Researcher: The target is bacterial holo-[acyl-carrier-protein] synthase, with the sequence: MEIIGIGIDLQEIAPFKKQLQNHQQRFFSRLFTAGEREYCESKKNPAQHYAARFCAKEAAVKAVSSRADALITHFEIVSDEKKPKLVISSVEKDRPSFLDEVKFMVTLSHTDQYAVAQVLAFLA

The starting minibinder is: DDDDDDDAAILRFFVDKFLREYLALRRAAGGGGAAARYEAYRYYNYLLSLYRYLRNSRRRRKKQ

The two are predicted to dock like this:
Amino acid sequence: MEIIGIGIDLQEIAPFKKQLQNHQQRFFSRLFTAGEREYCESKKNPAQHYAARFCAKEAAVKAVSSRADALITHFEIVSDEKKPKLVISSVEKDRPSFLDEVKFMVTLSHTDQYAVAQVLAFLA
Amino acid sequence: DDDDDDDAAILRFFVDKFLREYLALRRAAGGGGAAARYEAYRYYNYLLSLYRYLRNSRRRRKKQ
């Protein structure tokens, strides 16, 4: 196992509430996969789930930054109520090829106001 | 150019986040540390890459 890097991000939830209140559908469709949107919008408080996914993907960008110039659109959170997983996007193929070799560990937490995520990027 | 307005809104979201984070980093670093300047340079390059991505992905969708 070779550790590539670790990333952390802190993200306010309120801006996502604002985007939802303003019906900014393209903001969500450009930054989140259909699977991510379906999961988040099935929840009573979608904004916090969107903020957490944004936060995790930002942390992933930071985690790989020594080896690849990634964007949050290159990543996807596959949701399980107990164990979210960070993976390479199933949809966006236009990305640095190095990312396809990388494995991730992610952890998430939140308050009413903020989401926080930490991502470890490594080669198996 | 309705798609340009949507792309601008996305970019504004990232710019607002960056400014908040950058100002906090500068404050913690005593007003001008090398770490703050490195992060500003890194984030500027991220914004350029994001802009190019949004523009190119808009063109792909219109061709389909």
């Amino acid at each position: 196992m070779e550790i590539i890097g670790i990333g952390i991000d802190l993200q306010e939830i309120a801006p996502f509430k604002k985007q939802l209140q303003n019906h900014q559908q393209r903001f969500f469709s450009r930054l989140f996969t259909a699977g991510e949107r379906e999961y988040c919008e099935s929840k009573k408080n979608p904004a916090q789930h969107y903020a957490a996914r944004f936060c995790a993907k930002e942390a992933a960008v930071k985690a790989v930054s020594s080896r690849a110039d990634a964007l949050i659109t290159h990543f996807e959170i596959v949701s399980d109520e107990k164990k979210p997983k960070l993976v390479i996007s199933s949809v966006e193929k236009d990305r640095p090829s190095f990312l396809d070799e990388v494995k991730f560990m992610v952890t998430l937490s939140h308050t009413d106001q903020y989401a926080v995520a930490q991502v470890l990027a490594f080669l198996a | 150019d309705d798609d340009d307005d949507d792309d601008a809104a996305i970019l504004r979201f990232f710019v607002d986040k960056f400014l908040r984070e950058y100002l906090a980093l500068r404050r913690a670093a005593g007003g001008g540390g090398a770490a703050a300047r490195y992060e500003a340079y890194r984030y500027y390059n991220y914004l350029l890459s994001l802009y190019r991505y949004l523009r190119n992905s808009r063109r792909r969708r219109k061709k389909q």

Modeller: All structures and effects on binding here are a model's predictions, not measurements.

Researcher: What do Ile10→Trp and Leu54→Trp do to the binder?

Modeller: The mutant is far inferior by the score, so the starting design remains the parent sequence. Ile10 nestles against the target's Phe27, Arg30 and Leu31, while Leu54 rests on that arginine and makes a backbone hydrogen bond to it. With two tryptophans, the binder cannot be placed reliably. Crowding is plausible, but either mutation could be responsible.

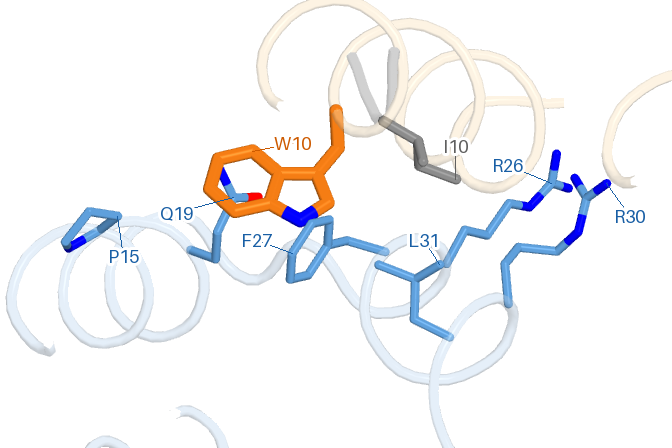
Ile10→Trp laid onto the parent's pose, with the old side chain gray, the new one orange and target residues, including Phe27, Arg30 and Leu31, blue. In every panel, a dashed line is a polar contact in that particular model; the description keeps to bonds found in a majority of the models.

Researcher: What about Phe13→Ser with Leu50→Trp?

Modeller: That mutant is far less likely to bind, by the model, and is dropped. Phe13 sits among the target's Pro15, Phe16, Phe27 and Phe54, whereas Leu50 only grazes target Leu71. No dependable pose emerges. A small, polar serine probably cannot cover that aromatic patch, though the tryptophan may also hurt.

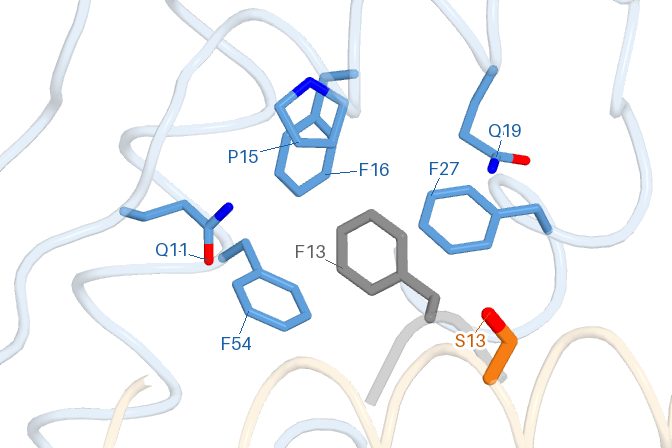
Phe13→Ser laid onto the parent's pose, near target Pro15, Phe16, Phe27 and Phe54.

Researcher: And Phe18→Tyr?

Modeller: The modelled interface improves, and this becomes the parent sequence. Phe18, on the first helix, has no steady partner, but tyrosine lies against target Glu58 and hydrogen-bonds to it. The added hydroxyl presumably gives that carboxylate a donor. The binder's Lys17 and Arg42 also settle against target Glu58 and Lys62 respectively, although its Arg61 comes near the like-charged target Arg26.

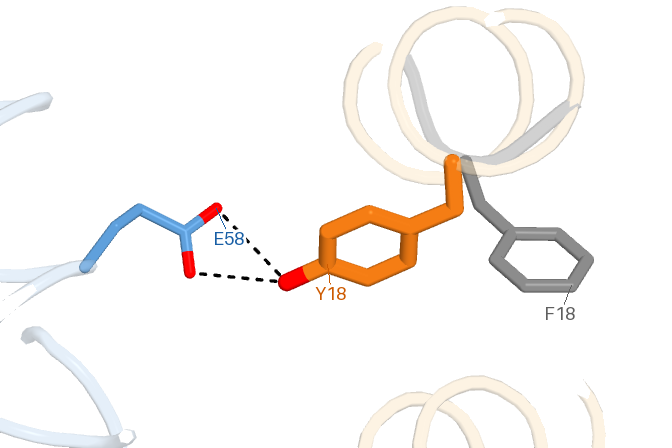
Phe18→Tyr beside target Glu58.

Researcher: How do Asn56→Arg and Arg61→Glu fare, on the second helix?

Modeller: The pair is superior by the score, and both are kept. Asn56 has no lasting contact, while Arg56 forms a salt bridge with target Asp94. Arg61 sits near the target's positive Arg26 and Arg30, and glutamate replaces that repulsion with a salt bridge to Arg26. Both mutations match the local charge, so neither gets sole credit. The gain comes despite losing binder Asp3's salt bridge and the recent packing by Lys17 and Arg42.

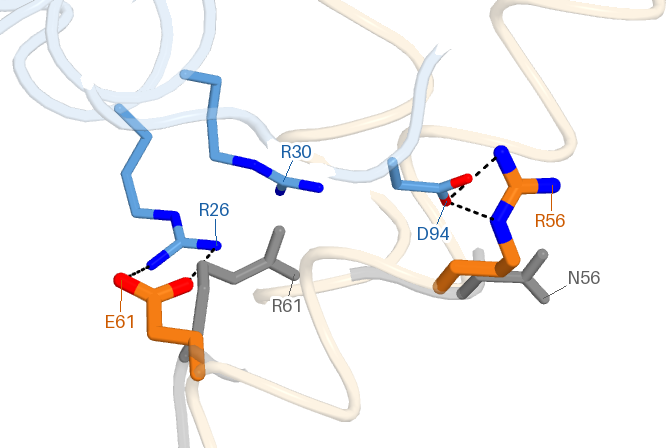
Arg61→Glu and Asn56→Arg with target Arg26, Arg30 and Asp94.

Researcher: What follows from Tyr53→Phe and Arg60→His?

Modeller: The modelled interface deteriorates, so neither stays. Phe53 still lies against the target's Leu71, Thr73 and Glu92, but lacks tyrosine's hydrogen bond to Glu92. His60 gives up arginine's salt bridges to target Glu92 and Asp94. Both losses leave this acidic loop with fewer polar partners, which may explain the decline.

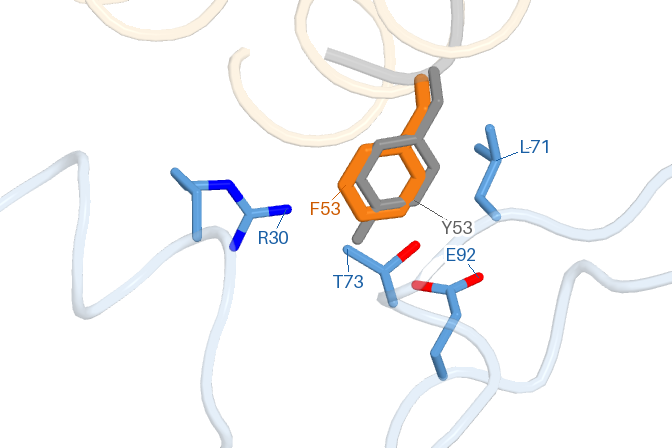
Tyr53→Phe with target Leu71, Thr73 and Glu92.

Researcher: And Asp3→Asn with Leu50→Met?

Modeller: The score is about level, and the parent sequence stands. Position 3 has no steady contact either way. Methionine meets target Leu71 more fully than leucine does, without evident benefit.

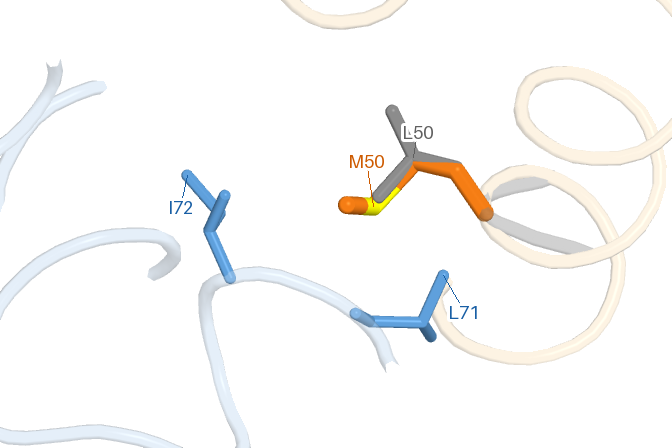
Leu50→Met near target Leu71 and Ile72.

Researcher: What happens with Leu54→Gln and Arg60→Asn?

Modeller: Binding is far less likely, by the model, and both are discarded. The mutant has no trustworthy pose. Glutamine puts a polar amide where leucine leans on target Arg30, and asparagine lacks the charge that pairs with target Glu92 and Asp94. Either could matter.

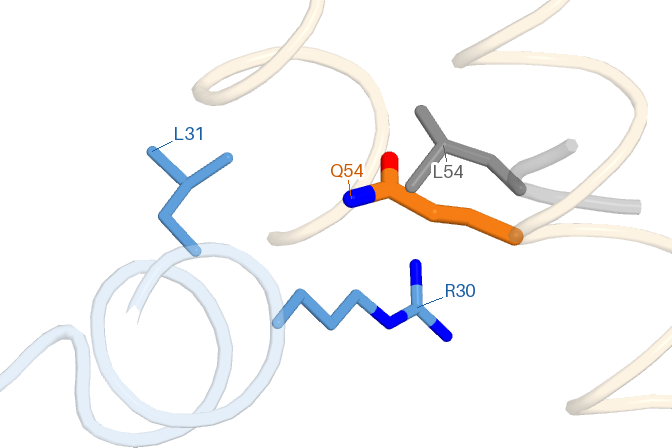
Leu54→Gln near target Arg30 and Leu31.

Researcher: How about Asn45→Arg with Leu54→Phe?

Modeller: This mutant is about as likely to bind, by the model, and is not adopted. Previously unengaged, position 45 gains a salt bridge to target Asp69, while phenylalanine preserves leucine's contacts with target Arg30. Elsewhere, some contacts form and others disappear. An added salt bridge evidently does not guarantee a better prediction.

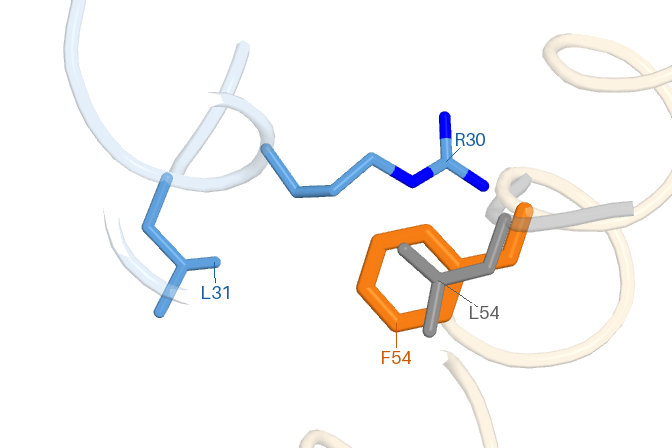
Leu54→Phe near target Arg30 and Leu31.

Researcher: And Ile10→Gln with Arg20→Gln?

Modeller: By the score, the mutant is far inferior, so it is set aside. Its placement is uncertain. It sacrifices both the hydrophobic side chain against target Phe27 and Leu31 and the charge that pairs with target Glu12. A polar group probably suits that greasy patch poorly, but the two effects are not separated.

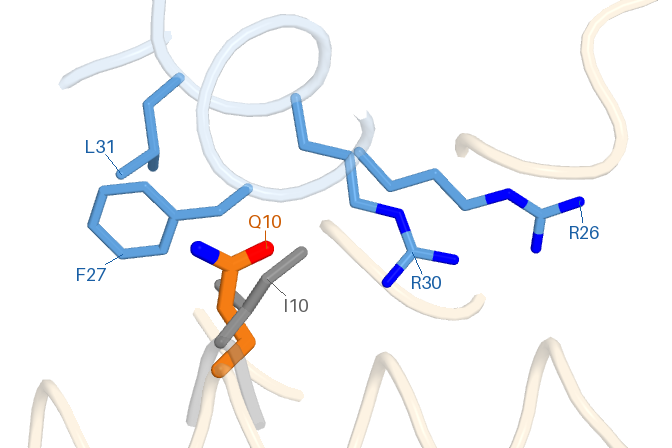
Ile10→Gln with target Arg26, Phe27, Arg30 and Leu31.

Researcher: What do Tyr18→Gly and Leu54→Met give?

Modeller: The modelled interface deteriorates sharply, and the parent sequence is retained. Methionine keeps leucine's contacts with target Arg30, but glycine loses both the hydrogen bond and the packing with target Glu58. Binder Asp6 also loses its salt bridge to target Arg26. Glycine, which tends to destabilize helices too, is the likelier cause.

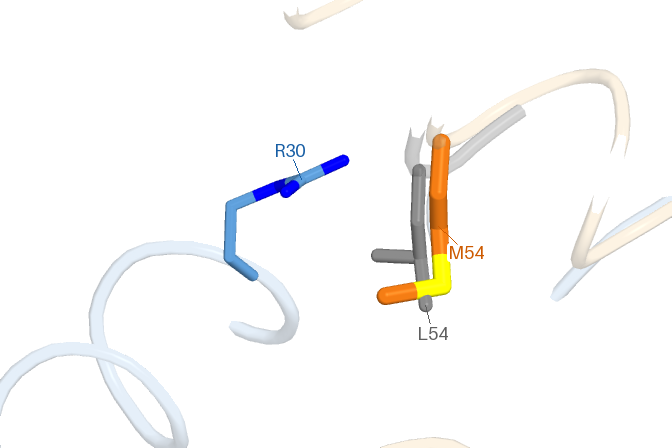
Leu54→Met beside target Arg30.

Researcher: What about Asp3→Asn, Asp4→Glu and Tyr51→Ala together?

Modeller: The mutant is more likely to bind, by the model, and all three carry forward. Unlike the aspartate, Asn3 rests on target Arg26 and makes a backbone hydrogen bond to it. That arginine also meets binder Ile10 and switches its salt bridge from binder Asp6 to Asp7. Positions 4 and 51 have no steady target contact before or after. Since Asn3 made no such contacts alongside Met50, its effect may depend on the accompanying mutations.

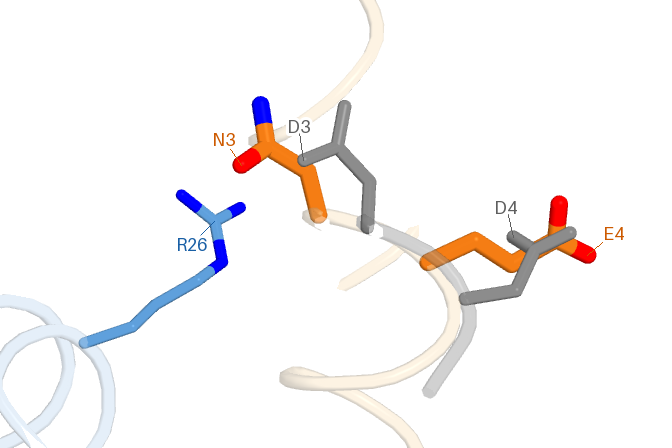
Asp3→Asn and Asp4→Glu with target Arg26.

Researcher: And Tyr18→His, Arg60→Leu and Glu61→Asp?

Modeller: That combination is far inferior by the score and is rejected. His18 loses tyrosine's hold on target Glu58, and Leu60 cannot form the salt bridges to target Glu92 and Asp94. Asp61 only brushes target Arg26, where glutamate makes a salt bridge. Reach seems to matter as well as charge, though each mutation's share is unknown.

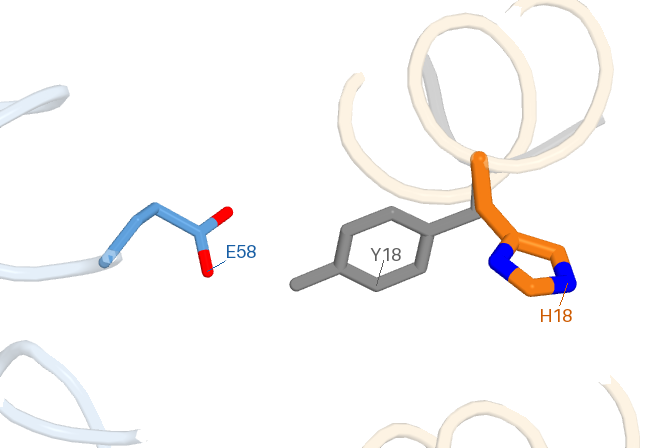
Tyr18→His beside target Glu58.

Researcher: What does Phe13→Ser do alone?

Modeller: It makes binding far less likely, by the model, so Phe13 stays. The ring touches the target's Pro15, Phe16, Gln19, Phe27 and Phe54, and with serine no convincing pose remains. This mutation is thus damaging without Trp50, probably because it empties a hydrophobic pocket.

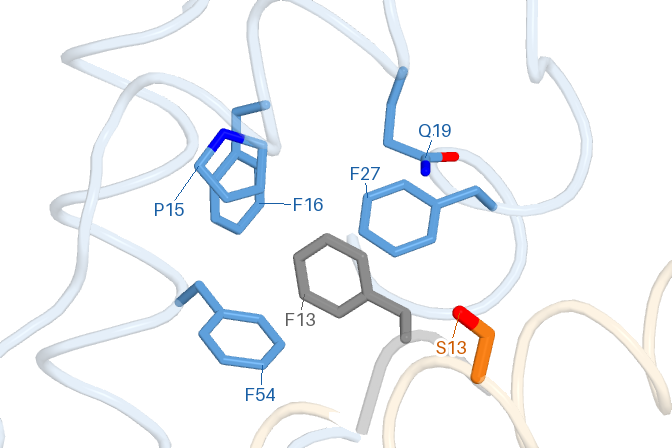
Phe13→Ser laid onto the parent's pose, among target Pro15, Phe16, Gln19, Phe27 and Phe54.

Researcher: How do Phe13→Tyr, Tyr46→Arg and Leu50→Lys fare?

Modeller: The modelled interface deteriorates severely, and none is kept. The mutant cannot be positioned with confidence. Tyr13 would bring a hydroxyl into the target's phenylalanine cluster. Arg46 replaces a ring lying on target Val61 and Leu71, and Lys50 adds another charge near Leu71. Each plausibly puts polarity on a nonpolar surface, but none is isolated.

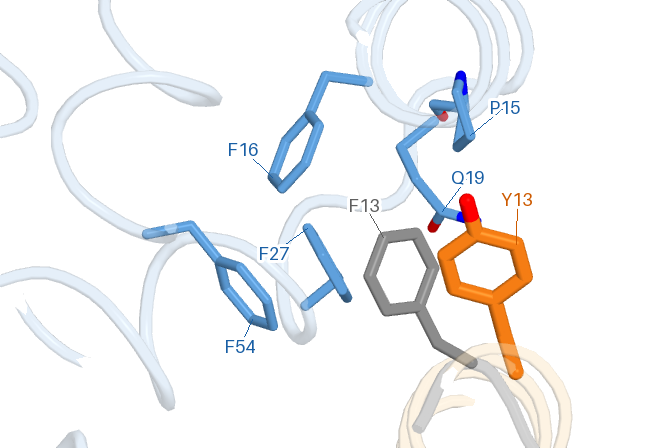
Phe13→Tyr laid onto the parent's pose, near target Phe16, Phe27 and Phe54.

Researcher: And Asn3→Trp with Tyr46→Met?

Modeller: This mutant is far inferior by the score, leaving the parent sequence unchanged. Tyr46 covers target Val61 and Leu71 and hydrogen-bonds to the backbone of target Ile72, whereas methionine merely skims that surface and has no hydroxyl. Trp3 loses asparagine's contacts with target Arg26, which also parts from binder Asp7 and Ile10. Both sites may contribute.

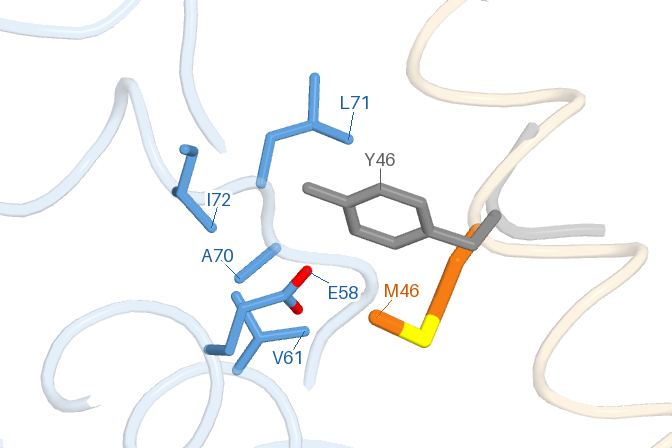
Tyr46→Met with target Glu58, Val61, Leu71 and Ile72.

Researcher: What about Ala29→Tyr with Leu54→Phe?

Modeller: The modelled interface improves, giving a new parent sequence. Leu54 by now makes only its backbone hydrogen bond to target Arg30, and phenylalanine adds packing, as a flat ring can against arginine. Binder Leu50, Tyr53 and Glu61 gain contacts with target Leu71, Asp94 and Arg30 respectively, while Asn3 loses its hydrogen bond and Arg60 its bridge to target Glu92. Position 29 has no steady contact either way. Still, Leu54→Phe brought no gain alongside Arg45, so it cannot take sole credit.

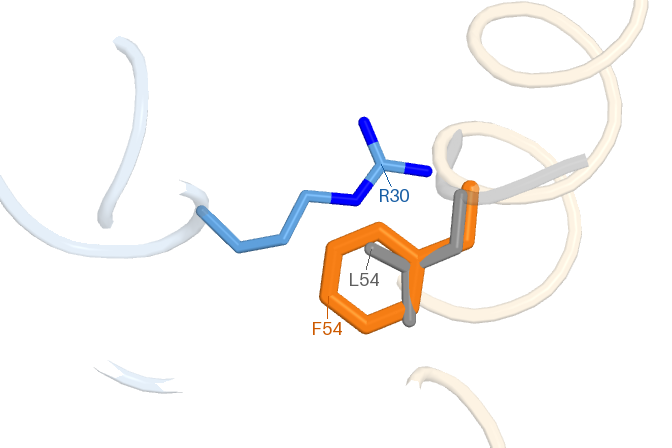
Leu54→Phe beside target Arg30.

Researcher: And Asp6→Glu with Leu50→Met?

Modeller: The score is essentially unchanged, and neither is adopted. Glu6 rests on target Arg26 and Met50 on target Leu71, just as their predecessors do.

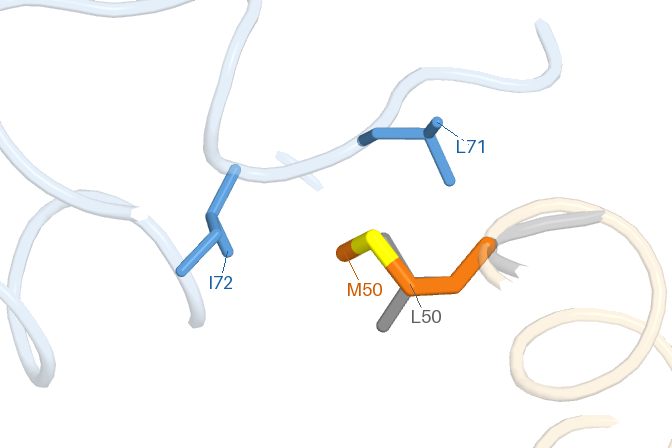
Leu50→Met with target Leu71 and Ile72.

Researcher: Which design is best overall?

Modeller: The design carrying Asp3→Asn, Asp4→Glu, Phe18→Tyr, Ala29→Tyr, Tyr51→Ala, Leu54→Phe, Asn56→Arg and Arg61→Glu is far superior to the start by the score, with a confidently predicted interface. Its sequence is: DDNEDDDAAILRFFVDKYLREYLALRRAYGGGGAAARYEAYRYYNYLLSLARYFRRSRRREKKQ

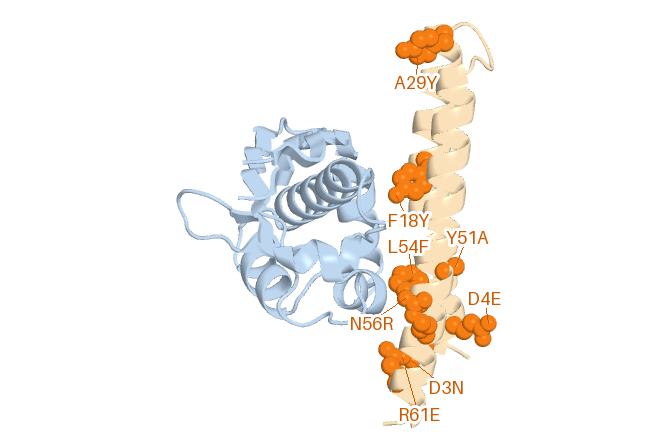
The whole final complex, with the target pale blue, the binder pale orange and side chains that differ from the start as orange spheres.

Researcher: What does this target want from a binder?

Modeller: The predictions favor a hydrophobic center, with the binder's Ile10, Phe13 and Phe14 covering the target's Phe16, Phe27, Leu31 and Phe54. The evidence is most direct for Phe13. Around it, they favor tyrosines that both pack and hydrogen-bond: binder Tyr18 to target Glu58, Tyr46 to the backbone of target Ile72, and Tyr53 to target Glu92.

At the edges, they favor complementary charges with enough reach: binder Asp7 and Glu61 facing target Arg26 and Arg30, and binder Arg56 and Arg60 facing the loop around target Asp94. Leucine or phenylalanine suits binder position 54, beside target Arg30.

They disfavor serine at binder position 13. On the less certain evidence of combined mutations, they also disfavor polar residues or tryptophan at 10 and 54, replacing those three tyrosines, and removing the charge at 60.